# Tuning an antibody Fv against potato multicystatin

The target, a cystatin domain of multicystatin from Solanum tuberosum: KTGGIINVPNPNSPEFQDLARFAVQDYNNTQNAHLEFVENLNVKEQLVSGMMYYITLAATDAGNKKEYEAKIWVKEWEDFKKVIDFKLVGNDSAK

The starting antibody Fv: VH: EVQLVESGPALVKPTQTLTLTCSFSGFSLSSVHILISWIRQPPGKALEWLALIEVGEGSNYITYSSSLKTRLTISKDTSKSQVVLTMTNMDPVDTATYYCARRVLIPGKSYIQLDLWGRGTLVTVSS VL: QPVLTQPPSASGTPGQRVTISCSGSSSNIGKYPVSWYQQVPGTAPKLLIYGNNKRPSGVPDRFSGSKSATSASLAISGLQSEDEADYYCAASDGDDEFDVVFGGGTKLTVL

Structure prediction before any mutation:
Amino acid sequence: KTGGIINVPNPNSPEFQDLARFAVQDYNNTQNAHLEFVENLNVKEQLVSGMMYYITLAATDAGNKKEYEAKIWVKEWEDFKKVIDFKLVGNDSAK
Amino acid sequence: EVQLVESGPALVKPTQTLTLTCSFSGFSLSSVHILISWIRQPPGKALEWLALIEVGEGSNYITYSSSLKTRLTISKDTSKSQVVLTMTNMDPVDTATYYCARRVLIPGKSYIQLDLWGRGTLVTVSS
Amino acid sequence: QPVLTQPPSASGTPGQRVTISCSGSSSNIGKYPVSWYQQVPGTAPKLLIYGNNKRPSGVPDRFSGSKSATSASLAISGLQSEDEADYYCAASDGDDEFDVVFGGGTKLTVL
Repeated sequence: KTGGIINVPNPNSPEFQDLARFAVQDYNNTQNAHLEFVENLNVKEQLVSGMMYYITLAATDAGNKKEYEAKIWVKEWEDFKKVIDFKLVGNDSAK
Repeated sequence: EVQLVESGPALVKPTQTLTLTCSFSGFSLSSVHILISWIRQPPGKALEWLALIEVGEGSNYITYSSSLKTRLTISKDTSKSQVVLTMTNMDPVDTATYYCARRVLIPGKSYIQLDLWGRGTLVTVSS
Repeated sequence: QPVLTQPPSASGTPGQRVTISCSGSSSNIGKYPVSWYQQVPGTAPKLLIYGNNKRPSGVPDRFSGSKSATSASLAISGLQSEDEADYYCAASDGDDEFDVVFGGGTKLTVL
């Protein structure tokens, strides 16, 4: 029971930047890391029970800009959000 | 112009299967989630939601009214901009005006409910 | 036997404020946002309020919505003769956010 995945036209709107920061903070807390959010490169969303967001973001790791992919599940009506996955996918502007 | 238009038979016999088509035009299927719902209204009575389907390439989101789901099938043909509802085993109590309506889920915004409705099509089930 | 309960009728005179109630339960209004639809006789319904209290473009600000616990209310201030119509509340119900239920409808008469 999952919908299609679509690209979001404004990935750096305040709401999507806040969602990305939530994912970076969650990663820092759970991995004892110190990533600093820079910007979103791409946001995709998928209709589920709520919305599943796939955010490609840039963050610095000890001064080195890297690309990460975060998967976040949001149910707006419950004020629920959860980071499902967060992974390094590539180095900085090489992509 | 943005439109939804229902089409189908005006009269069906009991036990027959009803097939209704919702033709939609004037709005893009990219960059937003668009869902097409079917709603019916028996003469002089309240609205009753039937089913919905997400339209767009690669999408598979379908859901049905729990009370009627064994009788309903919804499908789409995105290339024709059409959604099709099939309802089996029609009975005189199913006489109603059948509407299709659009629900738009805009990324980063609150859900917009059924913001665009077709004019409806009356289906009479003979006794 | 609609899941959402509305009074079957309401009335007011031009210029008055009228409210229409919608009573539900924790499985619908208590959990999901409420929308309201206006249906002028002989026409298709029109979205009036979504997200409990938001108006789509083109809906006058004299229409307002609110929600408390498991009940919702539509208010119409400055009542006008063209407001004479049927009004339906709606919300999702149960575990499926897209399983929508409607109220029984309220026929508003402008005296």

The site spans the target's N-terminal stretch, a helix bearing Glu15 and Phe16, the hairpin from Glu45 to Tyr53, and Glu76 and Trp77. Binder residues are marked VH or VL and numbered sequentially along each chain; unmarked residues are the target's. Every structure and binding outcome here is computed, not measured.

## 1. VH p.Ser31Asp and VH p.Tyr61His

VH Ser31 grazes Ile6, Asn7 and Pro9, while VH Tyr61 lies against Lys1 to Gly3, Leu47 and Val48. Do these substitutions weaken the interaction?

Yes, predicted binding weakens, and the starting design stays. No reliable pose emerges, so contacts cannot explain why.

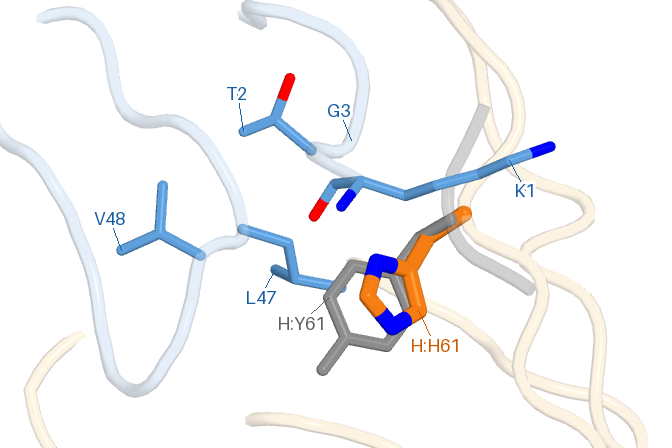
VH p.Tyr61His beside Lys1, Leu47 and Val48, with the old side chain gray, the new one orange and the target blue. Here and below, any dashes link polar atoms that lie close in one sampled model; only those that persist from model to model count as bonds in the text.

## 2. VH p.Gly108Arg and VH p.Ser110Arg

In CDR-H3, VH Gly108 skims Phe16, Glu45 and Tyr53, and VH Ser110 skims Glu76. What is the effect on binding?

It is predicted to be roughly neutral, so neither substitution is kept. VH Arg108 forms a salt bridge with Glu76, and VH Arg110 hydrogen-bonds to the Gly50 backbone. VL Glu97 loses its own bond there, perhaps offsetting the gains.

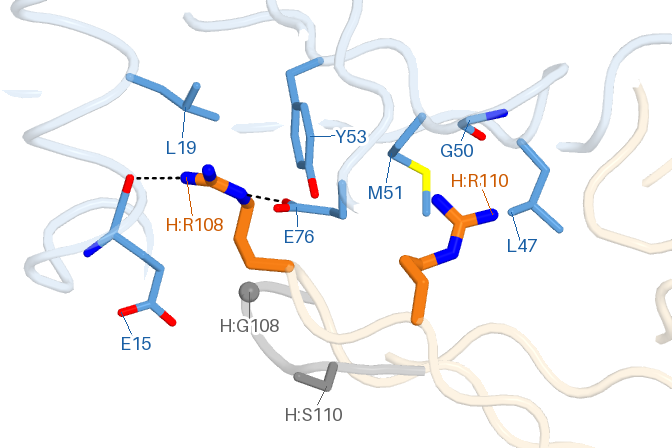
VH p.Gly108Arg and VH p.Ser110Arg near Glu15, Gly50 and Glu76.

## 3. VH p.Gly108Leu and VL p.Glu97Trp

VH Gly108 offers little contact; VL Glu97 touches Ser49 and Trp77 and bonds to the Gly50 backbone. Does this variant bind more tightly?

Yes, far more tightly in the prediction, and it becomes the best design so far. VH Leu108 nestles against Glu15, Phe16 and Tyr53, its backbone hydrogen-bonding to Tyr53. VL Trp97 covers Gly50, Met51 and Trp77. Either could help by burying nonpolar surface.

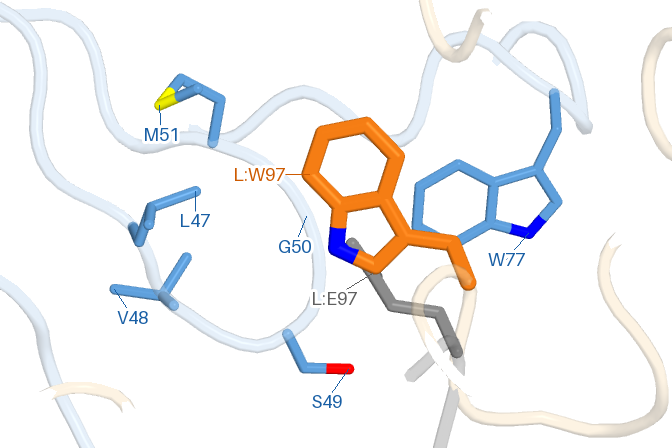
VL p.Glu97Trp beside Gly50, Met51 and Trp77.

## 4. VH p.Pro107Met and VH p.Leu108Val

VH Pro107 rests on Val8 and Phe16, next to VH Leu108 on Glu15, Phe16 and Tyr53. What happens to binding?

The prediction worsens, and both are dropped. VH Met107 trades Val8 for Glu15, while VH Val108 loses Phe16 and the hydrogen bond. Valine may be too short, and proline may have braced the loop.

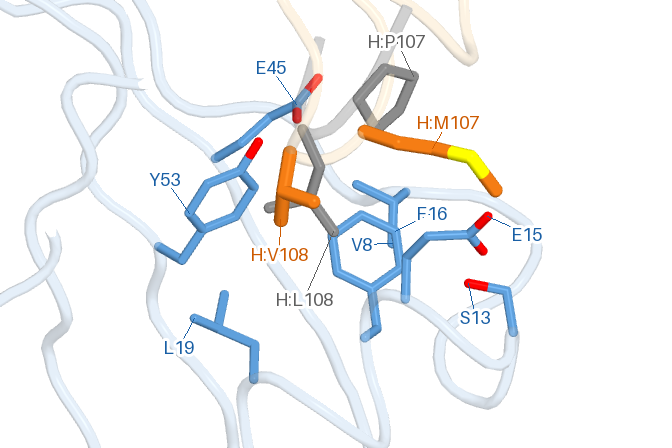
VH p.Pro107Met and VH p.Leu108Val near Val8, Phe16 and Tyr53.

## 5. VH p.Val32Phe and VH p.Tyr61Arg

VH Val32 brushes Ile6; VH Tyr61 contacts Lys1, Leu47 and Val48. How does binding fare?

Modelled binding is impaired, so neither stays. VH Phe32 adds little. VH Arg61 bonds to the Lys1 backbone and keeps Leu47 but loses Val48, suggesting a poorer fit to this nonpolar pair.

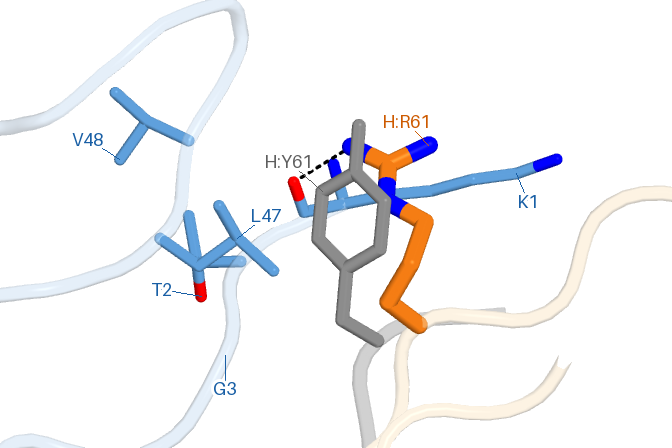
VH p.Tyr61Arg beside Lys1, Leu47 and Val48.

## 6. VH p.Asn60Asp and VH p.Leu108Lys

VH Asn60 lightly touches Thr2, and VH Leu108 sits on the Phe16 and Tyr53 patch. With these substitutions, would the Fv hold its target more firmly or less?

Much less firmly, as computed, and the variant is discarded. VH Asp60 makes no lasting contact, and VH Lys108 leaves the patch, merely grazing Glu76. Uncovering those aromatic rings is probably costly.

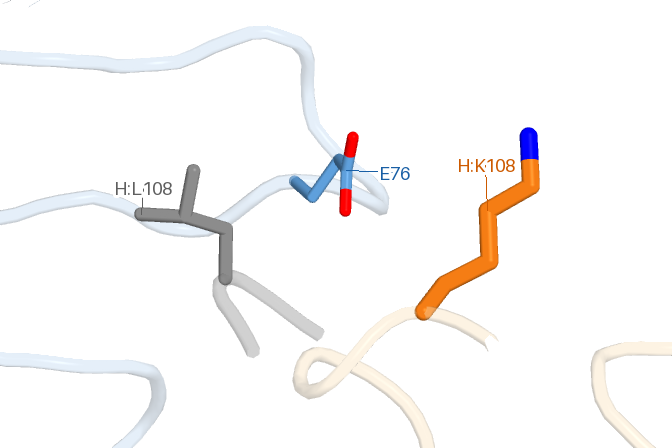
VH p.Leu108Lys near Glu76, with the old binder overlaid on the new pose.

## 7. VL p.Tyr32Ile and VL p.Trp97Glu

Both old residues lean on Trp77, and VL Trp97 also reaches Gly50 and Met51. Does replacing them weaken the interaction?

No, it is predicted to tighten, making this the best design so far. Both new residues still meet Trp77, and VH His33 gains a hydrogen bond to Glu45. Smaller VL side chains may accommodate Trp77 better. With VL Glu97 restored, only VH Leu108 survives from variant 3.

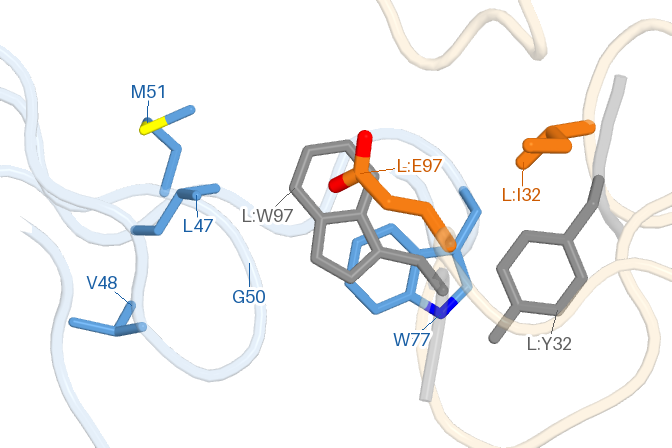
VL p.Tyr32Ile and VL p.Trp97Glu around Met51 and Trp77.

## 8. VH p.Tyr61Phe and VH p.Ser110Gly

VH Tyr61 covers Leu47 and Val48, and VH Ser110 now hydrogen-bonds to Glu76. What is the effect of removing both hydroxyls?

Predicted binding suffers badly, and neither change is kept. VH Phe61 contacts Lys1 instead, and VH Gly110 loses its bond. Either hydroxyl may help hold the pose.

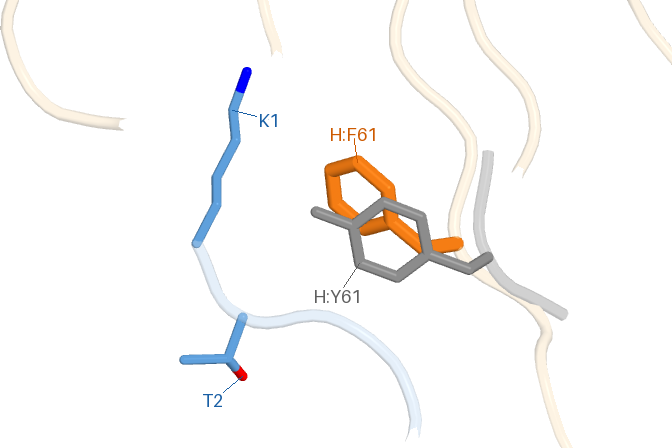
VH p.Tyr61Phe near Lys1 and Thr2, with the old binder overlaid on the new pose.

## 9. VH p.Ser110Lys and VL p.Ile32Phe

VH Ser110 holds Glu76, and VL Ile32 flanks Trp77. Is this variant tighter than the best design so far?

No, it is predicted to be much weaker and is set aside. VH Lys110 bonds to the Glu76 backbone without forming a salt bridge, and both new residues touch Trp77. Crowding there might explain the hydrogen bonds lost at Glu45 and Thr2.

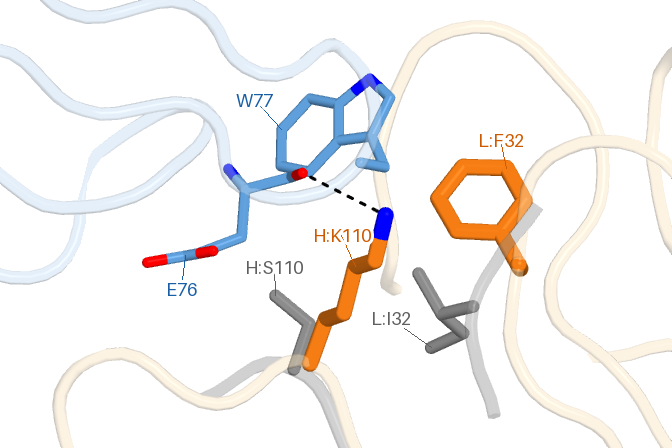
VH p.Ser110Lys and VL p.Ile32Phe beside Glu76 and Trp77.

## 10. VH p.Ser59Arg and VH p.Ser110Gly

VH Ser59 sits against Gly3, and VH Ser110 bonds to Glu76. What becomes of binding?

The prediction falls sharply, so both go. VH Arg59 reaches Ile6 and forms a salt bridge with Glu45, but VH Glu54 and VH Asn60 lose their respective bonds to Gly4 and Thr2. VH Gly110 again releases Glu76. The new charge pair apparently cannot compensate.

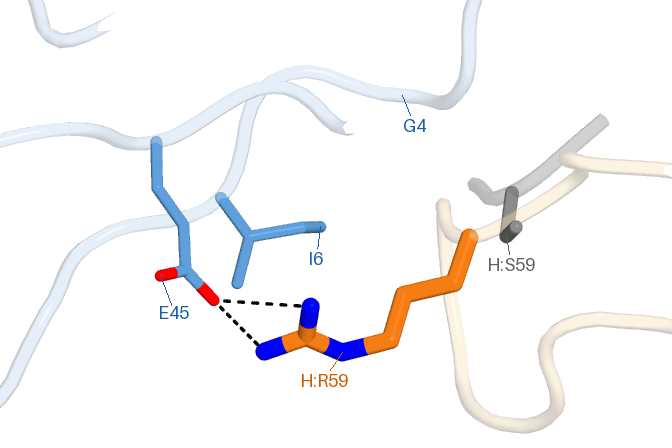
VH p.Ser59Arg near Ile6 and Glu45, with the old binder overlaid on the new pose.

## 11. VH p.Glu54Asp and VH p.Tyr111Asp

VH Glu54 touches Gly3 and Leu47 and bonds to the Gly4 backbone; VH Tyr111 has no stable target contact. How does binding respond?

Computed binding is severely impaired, and neither is retained. VH Asp54, one carbon shorter, seems unable to reach Gly4. VH Asp111 stays off the target but could disturb its own loop.

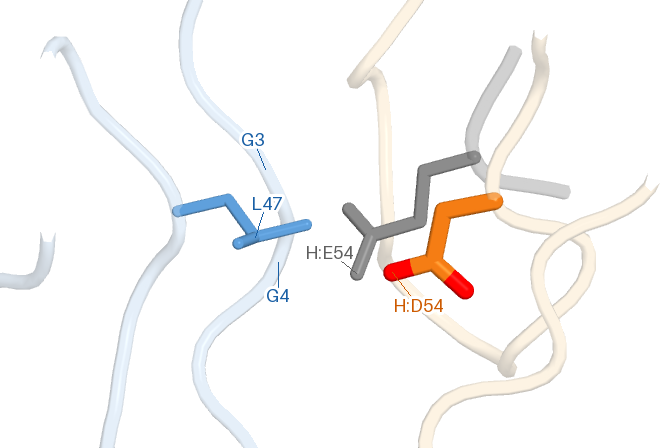
VH p.Glu54Asp near Gly3, Gly4 and Leu47.

## 12. VH p.Pro107Trp and VL p.Asp95Trp

VH Pro107 fits against Val8 and Phe16, while VL Asp95 just brushes Trp77. Would two tryptophans help or hurt?

They hurt greatly in the prediction and are dropped. Excess bulk is plausible, but with no trustworthy pose the cause stays unknown.

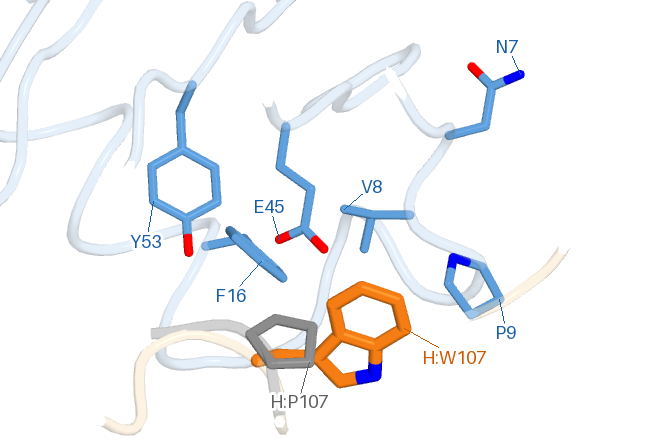
VH p.Pro107Trp near Val8, Phe16 and Tyr53.

## 13. VH p.Lys109Gly and VL p.Ile32Tyr

VH Lys109 skims Glu76, and VL Ile32 contacts Trp77. Does this pair weaken the interaction?

Yes, predicted binding weakens greatly, so neither stays. The new residues keep similar contacts, yet hydrogen bonds to Glu45 and Thr2 vanish. This echoes variant 9, hinting that a ring at VL 32 shifts the binder, though glycine could also loosen CDR-H3.

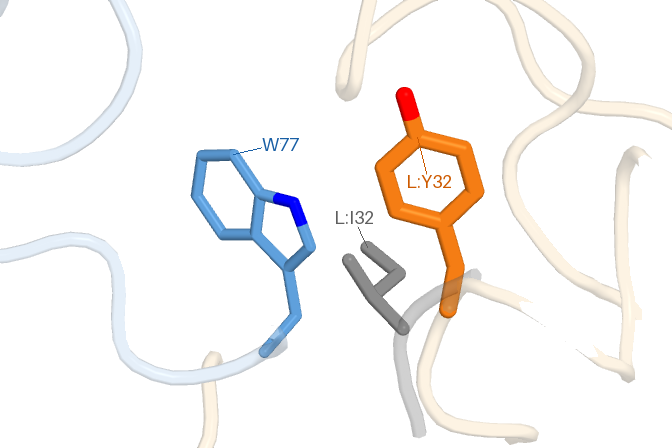
VL p.Ile32Tyr beside Trp77, with the old binder overlaid on the new pose.

## 14. VH p.Leu105Gln and VH p.Ser110Phe

VH Leu105 lies on Leu47, and VH Ser110 bonds to Glu76. What is the effect on binding?

It is favourable in the prediction, giving a new best design so far. VH Gln105 contacts Met51, and VH Phe110 settles against Trp77. VH His33 regains Leu47, and VL Asp96 forms a salt bridge with Lys1. Aromatic packing may outweigh the lost hydrogen bond, though the two substitutions cannot be separated here.

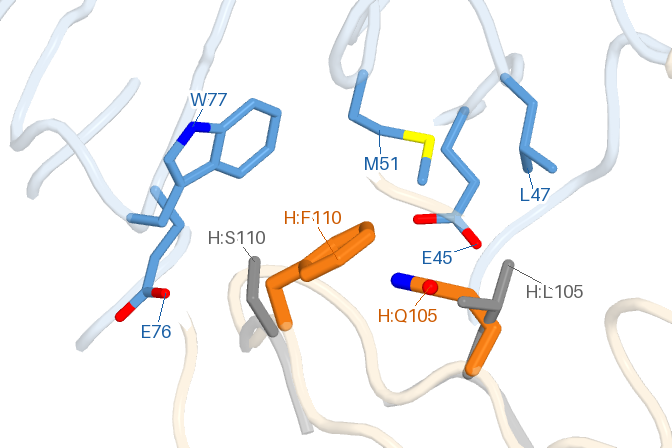
VH p.Leu105Gln and VH p.Ser110Phe near Met51 and Trp77.

## 15. VH p.Phe110Thr and VL p.Ile32Tyr

VH Phe110 and VL Ile32 both press on Trp77. Does replacing them tighten binding?

No, modelled binding is far weaker, and both are rejected. VH Thr110 swaps Trp77 for a hydrogen bond to Glu76, possibly a poor trade. VL Tyr32 keeps Trp77, but the VH His33 bond to Glu45 again disappears.

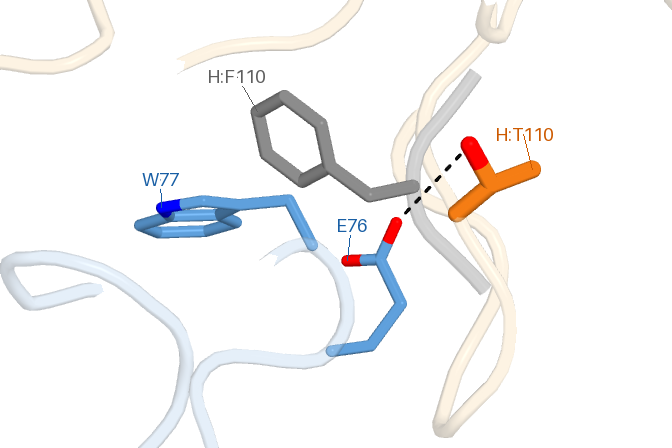
VH p.Phe110Thr beside Glu76 and Trp77.

## 16. VH p.Ser31Thr and VH p.Phe110Ser

VH Ser31 now lacks consistent target contact, while VH Phe110 rests on Trp77. What happens to binding?

It is predicted to drop steeply, so neither is kept. VH Thr31 only grazes Asn7, and VH Ser110 scarcely reaches Glu76 or Trp77. Losing the phenyl ring is the likelier cause.

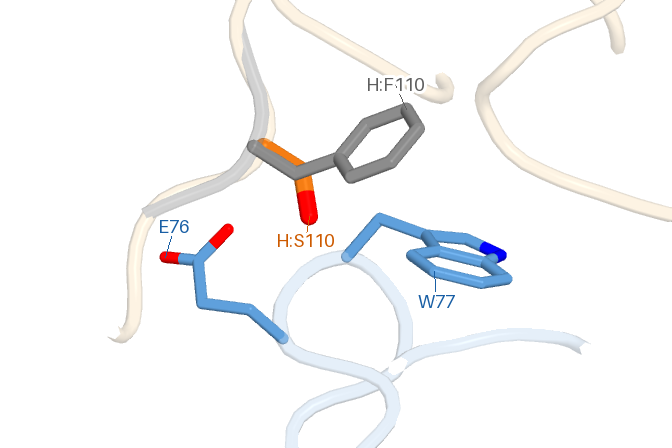
VH p.Phe110Ser beside Glu76 and Trp77.

## What this target wants

Variant 14 is the best overall, with a confidently modelled interface and far better predicted binding than the start. It carries VH p.Leu105Gln, VH p.Gly108Leu, VH p.Ser110Phe and VL p.Tyr32Ile.

Its sequence: VH: EVQLVESGPALVKPTQTLTLTCSFSGFSLSSVHILISWIRQPPGKALEWLALIEVGEGSNYITYSSSLKTRLTISKDTSKSQVVLTMTNMDPVDTATYYCARRVQIPLKFYIQLDLWGRGTLVTVSS VL: QPVLTQPPSASGTPGQRVTISCSGSSSNIGKIPVSWYQQVPGTAPKLLIYGNNKRPSGVPDRFSGSKSATSASLAISGLQSEDEADYYCAASDGDDEFDVVFGGGTKLTVL

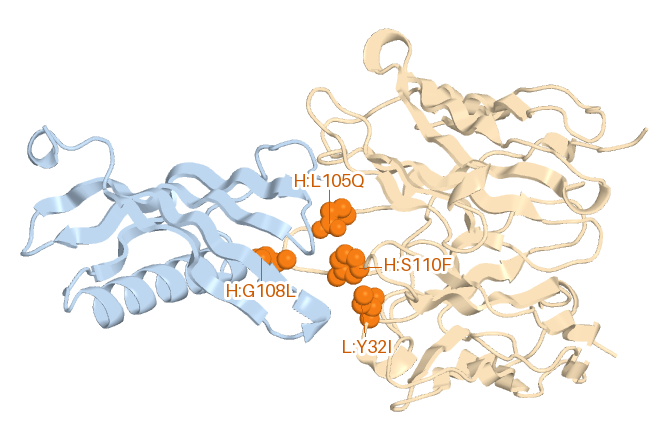
The final complex, with the target pale blue, the binder pale orange and the changed side chains as orange spheres.

Every variant pairs two substitutions, so individual preferences are inferred. The predictions favour nonpolar cover for two aromatic patches: VH Pro107 and VH Leu108 around Phe16 and Tyr53, and VH Phe110 with aliphatic VL Ile32 at Trp77.

At the hairpin, the favoured design surrounds Leu47 with VH His33, VH Leu35, VH Tyr61 and VL Phe98, and places VH Gln105 on Met51. Polar anchors complete the interface: VH His33 to Glu45, VH Glu54 to Gly4, VL Glu97 to Gly50 and VL Asp96 to Lys1.

The predictions discourage replacing VH Tyr61 or VH Pro107, shortening VH Glu54 or VH Leu108, and putting a ring at VL 32. Adding arginine or lysine to reach the target's glutamates brings no predicted gain in any variant tried.